# Nanobody variants against CGI121

The target is the EKC/KEOPS complex subunit CGI121 from Entelegynae.

Target sequence: MERQSKKLKTSEMMPDPDRQLRTPNVIFLFYENIENMKEIKDSLLKGKLKAAVVNPELIYHSDQLLLASHKSLYSYKNNQLKTKSTYTELLYNLFPTKSIRDSLKVFGVQDDGTAAIFVVFSENNELSDDLKKLVKGSLVSVDKINEHRNLNSIKKLYKISKEISDEETILNLILSKMACKEFLL

Starting nanobody, numbered sequentially: QVQLVETGGGLVQPGGSLRLSCTASGFTFSKYIMNWVRQAPGKGLEWLSLISLSGLVTSYADSVKGRFTISRDNAKNTLYLQMNSLQPDDTAVYFCARDAIGGGIVLLMGFDHWGQGTQVTVSS

The predicted pose of the binder on its target:
């Protein structure tokens, strides 16, 4: 940890990524023990919170968040958004069908939830203090997503046979259904 | 101590291929998104590719899409970049970079550690 802090200073001396690409950074924050989810939802609906608020119960692996985020940013760069924002697009990209309403209902903020993944797109790796001040909960490692997922609900959502138990196979099926969704009419 | 060591660079003719390797130590490799970036002479850094924790999700810059393939072997703590159809414009120092993770934050293209790089020269 001490050498990693000094490596961060060394990293600041290293060449910066090519700024000509204009790809915003993506920040994932996982909160547990959230006490004010209704306030967070209200802030989101009023446009005060600029983030995606993702239901962790339906996230099998963090690779889903990465794929959904990159598809959203790609669609934004190419003027191909299907929804009104990159954050609603992220939720749309998680869902296995083309229903925007169901995507937001299923993967979005849950009134009675006590955990949520927040995804923020930031140009310079800066995170607004407003989000951290708003969320009354515990910031934890994204590894703890595994403790919150509901495997039965995930398999139902992505139409994965209950008999499939191999973790890599399940992940590949989920990612494939997310990636191939745009070929559905 | 976090260490990233790139190897596999060299001189190659236009149209040729090279495979770069990046050996990681001092951290749990499978828990990090990994990236390749390059720096051509007199130019800034150019992001090339990333690969997810599992290796199943990849992304590429338009400049290399279809020619370069990123992969990882988590059992060997090694990141790879297969580079095909190399052109003089691909001449650069190539770096592997670890995406930053800390306190529940994952920052795409927010790199916290870099290797020293390996030189790739494409010249007839």
């Amino acid at each position: 940890m001490e050498r990693q802090s000094k490596k961060l200073k060394t990293s600041e001396m290293m060449p910066d990524p090519d700024r000509q690409l204009r790809t915003p950074n993506v920040i994932f924050l996982f909160y547990e023990n959230i006490e004010n989810m209704k306030e967070i939802k209200d802030s989101l609906l009023k446009g005060k919170l600029k983030a995606a608020v993702v239901n962790p119960e339906l996230i099998y692996h963090s690779d889903q968040l990465l794929l959904a985020s990159h598809k959203s940013l790609y669609s934004y760069k190419n003027n191909q958004l299907k929804t009104k924002s990159t954050y609603t697009e992220l939720l749309y990209n998680l869902f296995p069908t083309k229903s925007i309403r169901d995507s937001l209902k299923v993967f979005g903020v849950q009134d009675d939830g006590t955990a949520a993944i927040f995804v923020v797109f930031s140009e310079n790796n800066e995170l607004s203090d407003d989000l951290k001040k708003l969320v009354k909960g515990s910031l934890v490692s994204v590894d703890k997503i595994n403790e919150h997922r509901n495997l039965n609900s995930i398999k139902k959502l992505y139409k994965i046979s209950k008999e499939i138990s191999d973790e890599e196979t399940i992940l590949n099926l989920i990612l494939s259904k997310m990636a191939c969704k745009e070929f559905l009419l | 101590q976090v260490q990233l060591v790139e190897t596999g660079g060299g001189l190659v003719q236009p149209g040729g291929s090279l495979r770069l390797s990046c050996t990681a130590s001092g951290f749990t490799f499978s828990k990090y998104i990994m990236n390749w970036v390059r720096q051509a002479p007199g130019k800034g850094l150019e992001w090339l590719s990333l690969i997810s924790l599992s290796g199943l999700v990849t992304s590429y810059a338009d400049s290399v899409k279809g020619r370069f393939t990123i992969s990882r072997d988590n059992a060997k703590n090694t990141l790879y970049l297969q580079m095909n159809s190399l052109q003089p414009d691909d001449t650069a120092v190539y770096f592997c970079a670890r995406d930053a993770i800390g306190g529940g934050i994952v920052l795409l293209m927010g790199f916290d550690h870099w290797g020293q790089g390996t030189q790739v020269t494409v010249s007839s």

All structures and binding changes here are computational predictions, not measurements.

## 1. L108Y

L108Y enlarges a CDR3 leucine that rests against target V26, L66 and H70 and shares a backbone hydrogen bond with V26. Placed in the starting design, it shifts predicted binding very unfavorably. No reliable pose emerges, perhaps because tyrosine is too bulky for this space.

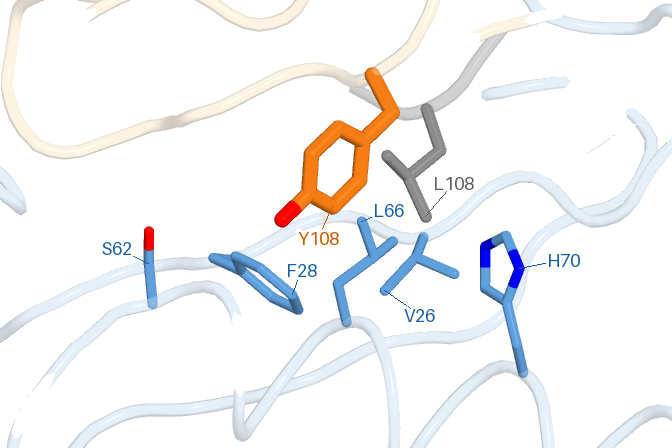
L108Y, with the old side chain gray, the new one orange, and target V26, F28, L66 and H70 blue. The close-ups each come from a single predicted structure, whose polar contacts are dashed; the discussion ignores those that don't recur across predictions.

## 2. L107E and F111E

Glutamates replace CDR3 residues L107 and F111, which touch target I27 and P17 respectively. What the pair does is reduce predicted binding. The nanobody shifts, gaining contacts with target L8, T23 and F28, but neither glutamate finds a steady partner. Charge probably suits the original nonpolar contacts poorly.

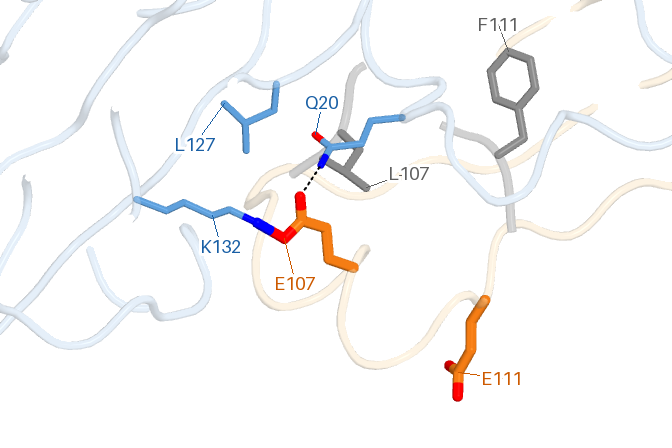
L107E and F111E near target Q20, L127 and K132, with the old binder overlaid on the new pose.

## 3. L53F

In CDR2, L53 lies against target H61. Should L53F be made, recognition of the target is predicted to deteriorate sharply. The variant cannot be placed with confidence; a rigid ring may not fit where leucine does.

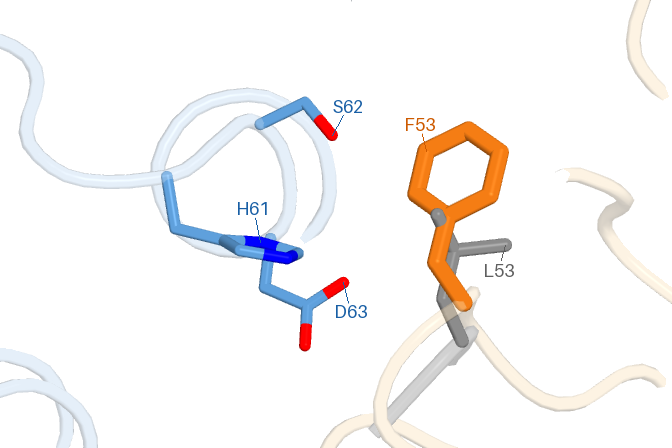
L53F beside target H61, S62 and D63.

## 4. S52V and L107A

S52V removes a CDR2 hydroxyl that hydrogen-bonds to target D63, while L107A trims the CDR3 side chain on target I27. In predicted binding, this variant is severely impaired. Its pose is uncertain, and either crowding near D63 or lost packing against I27 could be responsible.

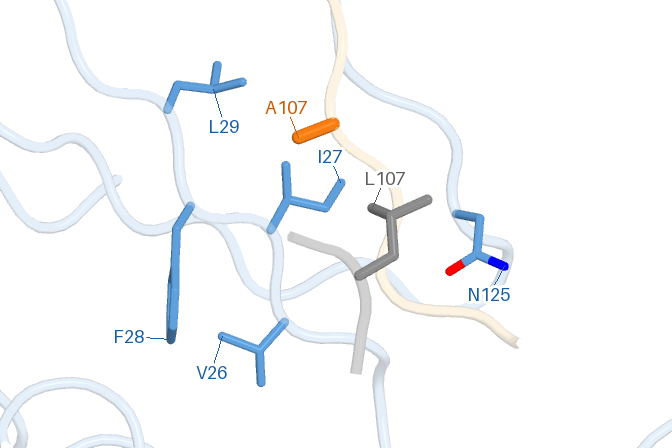
L107A overlaid on the earlier pose, near target V26, I27, F28 and L29.

## 5. K31N and L108Y

K31N replaces the CDR1 lysine salt-bridged to target D143, and L108Y again alters the leucine on target V26, L66 and H70. In the working design, they shift computed binding unfavorably. The pose moves, leaving N31 only grazing D143 and Y108 grazing target T23. The loss is milder than with L108Y alone, which these contacts do not explain.

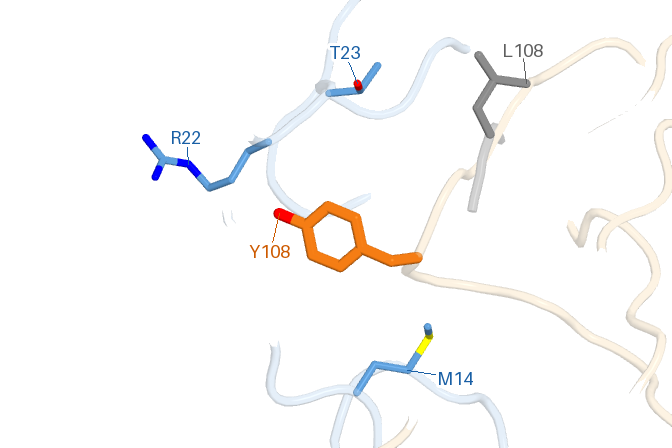
L108Y near target M14, R22 and T23, with the old binder overlaid on the new pose.

## 6. K31L and S54R

K31L removes the charge paired with target D143, and S54R replaces a CDR2 serine hydrogen-bonded to target D63. What they do is greatly reduce expected binding. No dependable pose results. Although arginine complements aspartate in charge, it may be too long here, and the missing salt bridge could also matter.

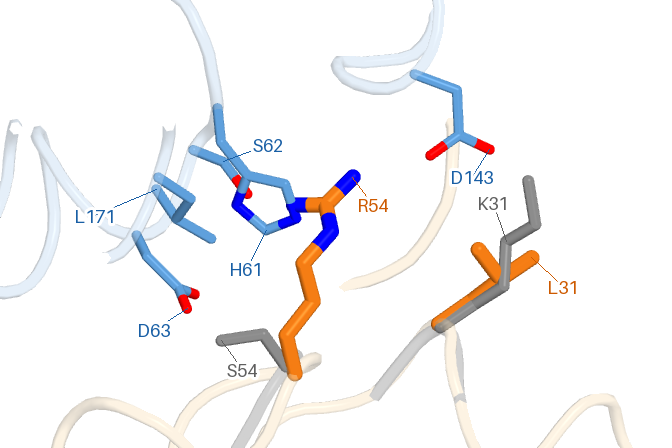
S54R and K31L overlaid on the earlier pose, near target H61, D63 and D143.

## 7. G103M and F111M

In CDR3, G103 brushes target L139 and F111 rests on target P17. Should G103M and F111M be made, modelled recognition will deteriorate steeply. The binding arrangement is unresolved. Reduced loop freedom and loss of the aromatic ring are both plausible causes.

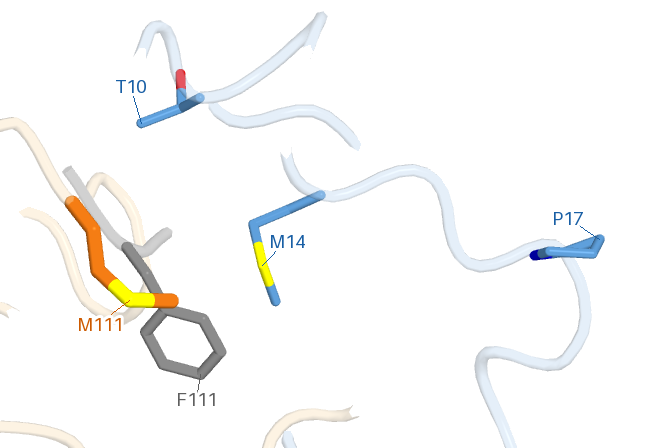
F111M with target T10, M14 and P17.

## 8. L53V and L56D

L53V shortens the CDR2 contact with target H61, and L56D replaces a leucine lying across target L171, N172 and L175. Binding-wise, the variant is predicted to be badly impaired. It has no trustworthy pose. Burying aspartate among leucines is probably costly, though valine may contribute too.

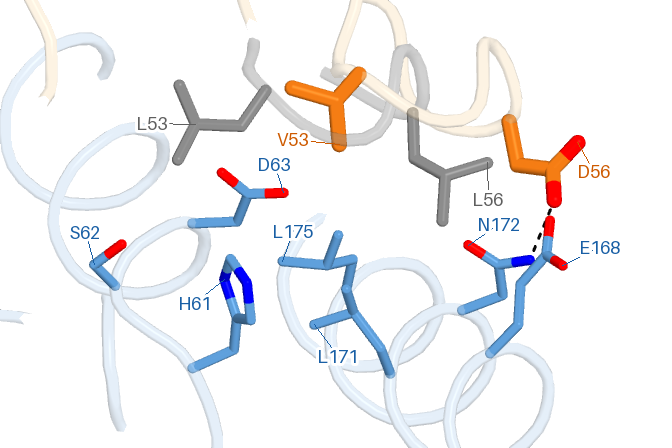
L56D and L53V with target H61, L171, N172 and L175.

## 9. V57Y

V57 in CDR2 nestles among the target's helical residues D63, L66, L67 and L175. V57Y, placed in the working design, shifts predicted binding very unfavorably. No convincing complex emerges, suggesting a space that accommodates valine but not tyrosine.

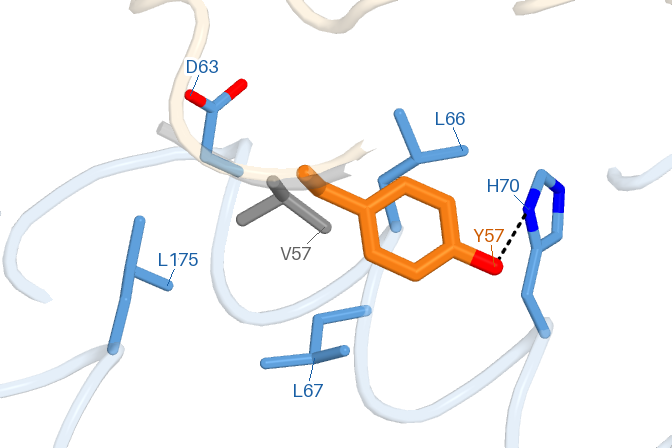
V57Y among target D63, L66, L67, H70 and L175.

## 10. D112S

D112 in CDR3 has no lasting contact with the target. What D112S does is cut computed binding drastically. The pose becomes uncertain, and direct contacts offer no explanation. The aspartate might help shape the loop from within the nanobody.

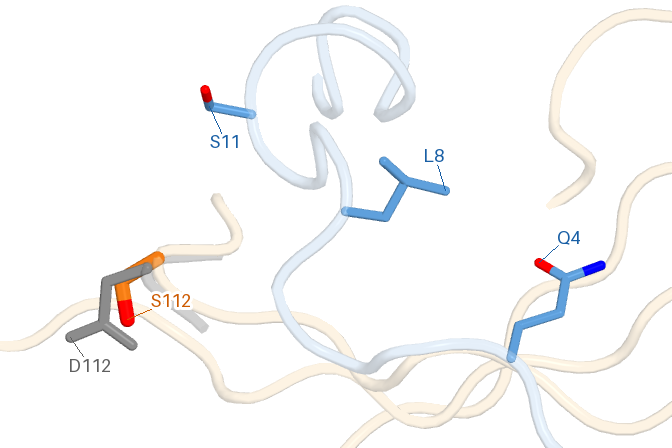
D112S with target Q4, L8 and S11.

## 11. R98S and H113E

R98 and H113, at opposite ends of CDR3, have no steady target partners. Should R98S and H113E be made, recognition is expected to deteriorate. The variant lacks a reliable pose. Altered loop support or the more negative charge could be involved, but neither replacement is tested alone.

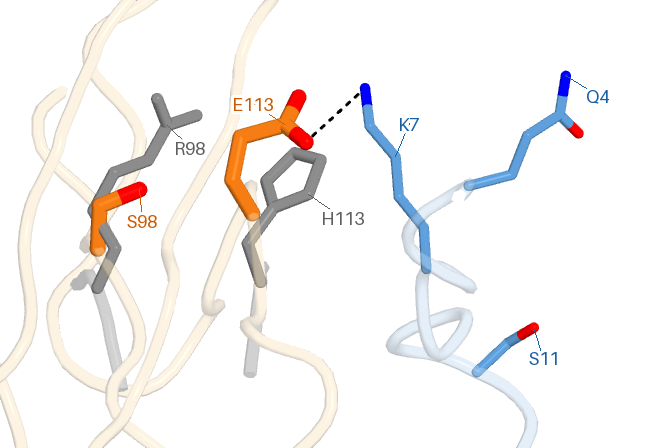
H113E and R98S with target Q4, K7 and S11.

## 12. G103L

G103L adds a side chain to the CDR3 glycine that skims target L139. In modelled binding, this variant is heavily impaired, and its placement is unclear. Together with step 7, this suggests that position 103 needs glycine's small size or backbone freedom.

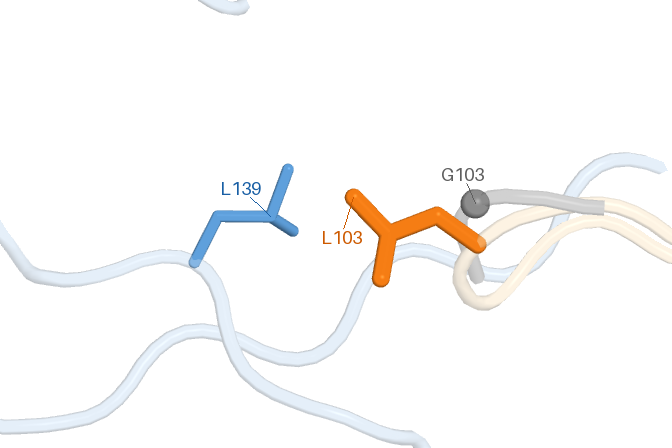
G103L beside target L139.

## 13. S52G and G110Y

S52G removes the CDR2 side chain hydrogen-bonded to target D63, while G110Y replaces a CDR3 glycine that only brushes target N25 and N125. Placed in the working design, they shift predicted binding very favorably, and both are carried forward.

Y110 now lies against target M14 and N125, while G52 lightly touches target D63 and L66. The pose adjusts, bringing binder I105 onto target L139 and binder L108 onto target F28. Tyrosine plausibly covers surface that glycine leaves open, and G52 may let CDR2 settle differently. Their separate contributions are unknown.

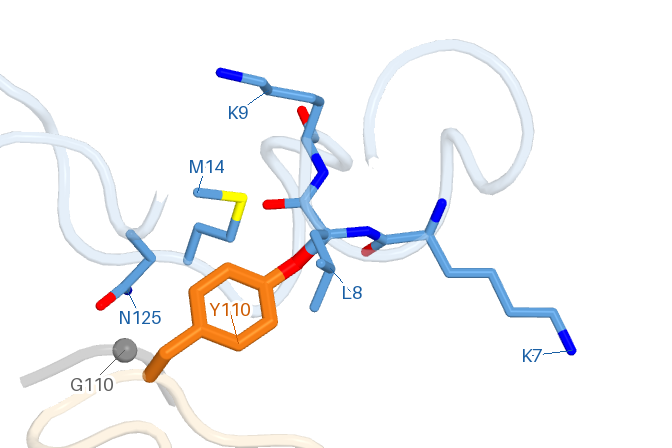
G110Y with target K7, L8, K9, M14 and N125.

## 14. G52I and Y110H

G52I adds bulk beside target D63 and L66, and Y110H changes the ring resting on target M14 and N125. What the pair does is sharply reduce predicted binding, leaving no credible pose. As with valine in step 4, a branched residue at 52 may crowd the target helix. The smaller, more polar histidine may also pack less well.

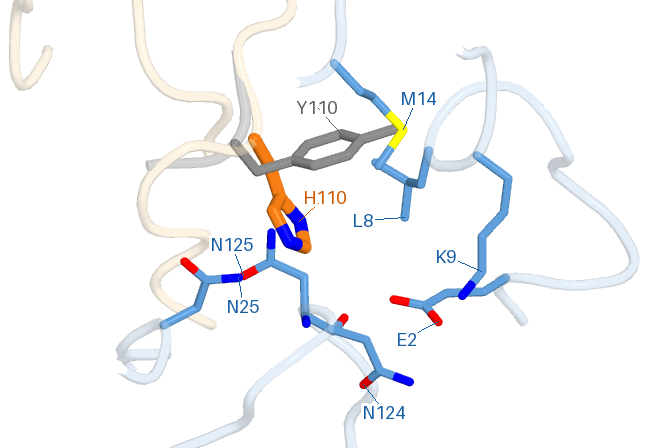
Y110H overlaid on the earlier pose, near target M14, N25 and N125.

## 15. G102I

G102 in CDR3 makes no consistent target contact. Should G102I be made, computed recognition will improve, so it joins the working design. Isoleucine has no steady partner either, leaving the gain unexplained by contacts. It might restrict the loop to a more suitable shape.

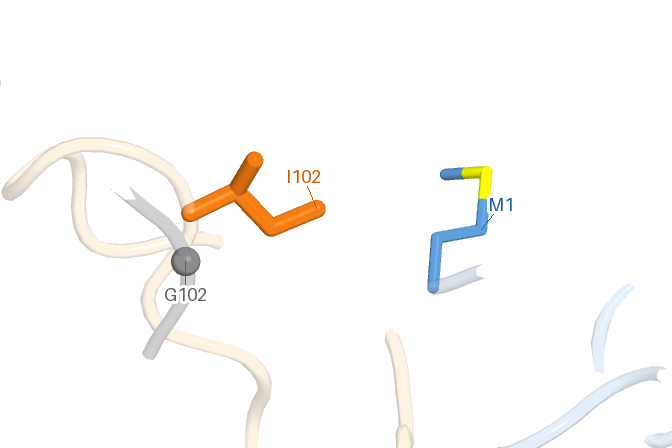
G102I with target M1.

## 16. L107I

L107I moves the branch point of the CDR3 side chain on target I27. Binding-wise, the variant is predicted to be essentially unchanged, and leucine stays. Isoleucine keeps the I27 contact, suggesting that nonpolar bulk matters more here than exact shape.

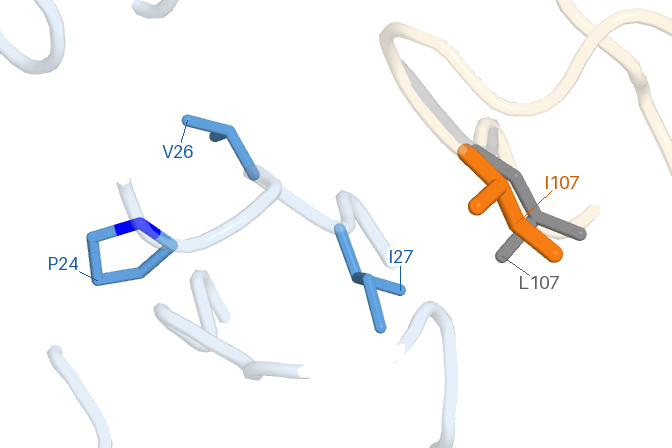
L107I beside target P24, V26 and I27.

## 17. I105H

I105 in CDR3 sits against target L29 and L139. I105H, placed in the working design, shifts modelled binding very unfavorably. Histidine touches target I27 and L29 and hydrogen-bonds to target S128, while binder K31 gains contact with target D143. However, the L139 contact disappears, as does the backbone hydrogen bond between binder G104 and target V142. These losses probably outweigh the gains.

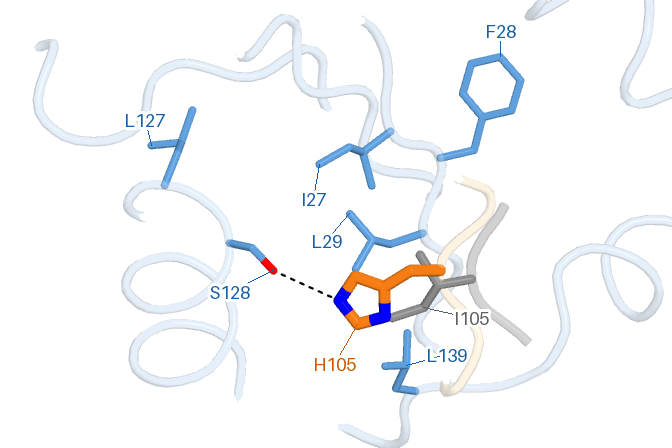
I105H among target I27, L29, S128 and L139.

## 18. G104Y

G104 in CDR3 shares a backbone hydrogen bond with target V142. What G104Y does is leave predicted binding about as it was, so glycine stays. In a shifted pose, tyrosine lies along target L139, V140 and S141, and binder K31 meets target D143. The added packing may roughly offset the lost backbone bond.

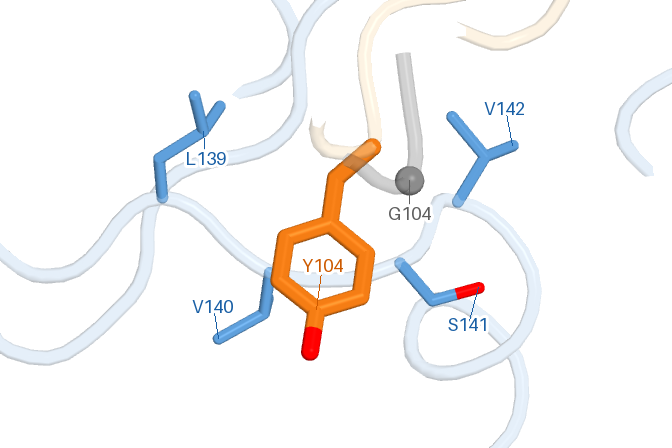
G104Y beside target L139, V140, S141 and V142.

## The final design and what the predictions favor

The best design carries S52G, G102I and G110Y. It has a confidently modelled interface and is predicted to bind far better than the start.

Final sequence: QVQLVETGGGLVQPGGSLRLSCTASGFTFSKYIMNWVRQAPGKGLEWLSLIGLSGLVTSYADSVKGRFTISRDNAKNTLYLQMNSLQPDDTAVYFCARDAIIGGIVLLMYFDHWGQGTQVTVSS

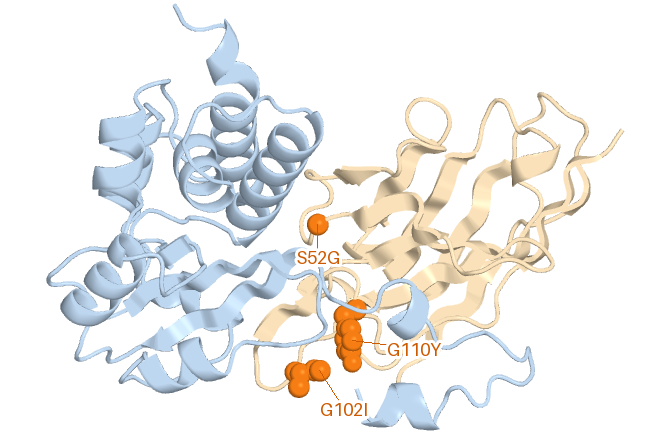
The final complex, with the target pale blue, the binder pale orange and side chains that differ from the start as orange spheres.

The predictions favor a CDR3 that pairs backbone to backbone with the target: binder V106 and L108 with strand residues F28 and V26, and binder G104 with V142. Aliphatic side chains suit binder positions 105 to 108, with either leucine or isoleucine at 107. Around them, the favored loop has isoleucine at 102, glycine at 103, tyrosine at 110 and phenylalanine at 111, which in the final design rests on target L21.

Against the target's helices, the favored CDR2 keeps L56 and V57 for nonpolar packing, with L53 on target H61 and S54 hydrogen-bonded to target D63. Glycine at 52 is favored in combination with Y110.

The predictions argue against aromatic rings at binder positions 53, 57 and 108, bulk at 103 and histidine at 105. Paired replacements also caution against branching at 52, arginine at 54 and acids at 56, 107 and 111. Binder D112, and less certainly R98 and H113, are best retained even though they make no steady contact with the target.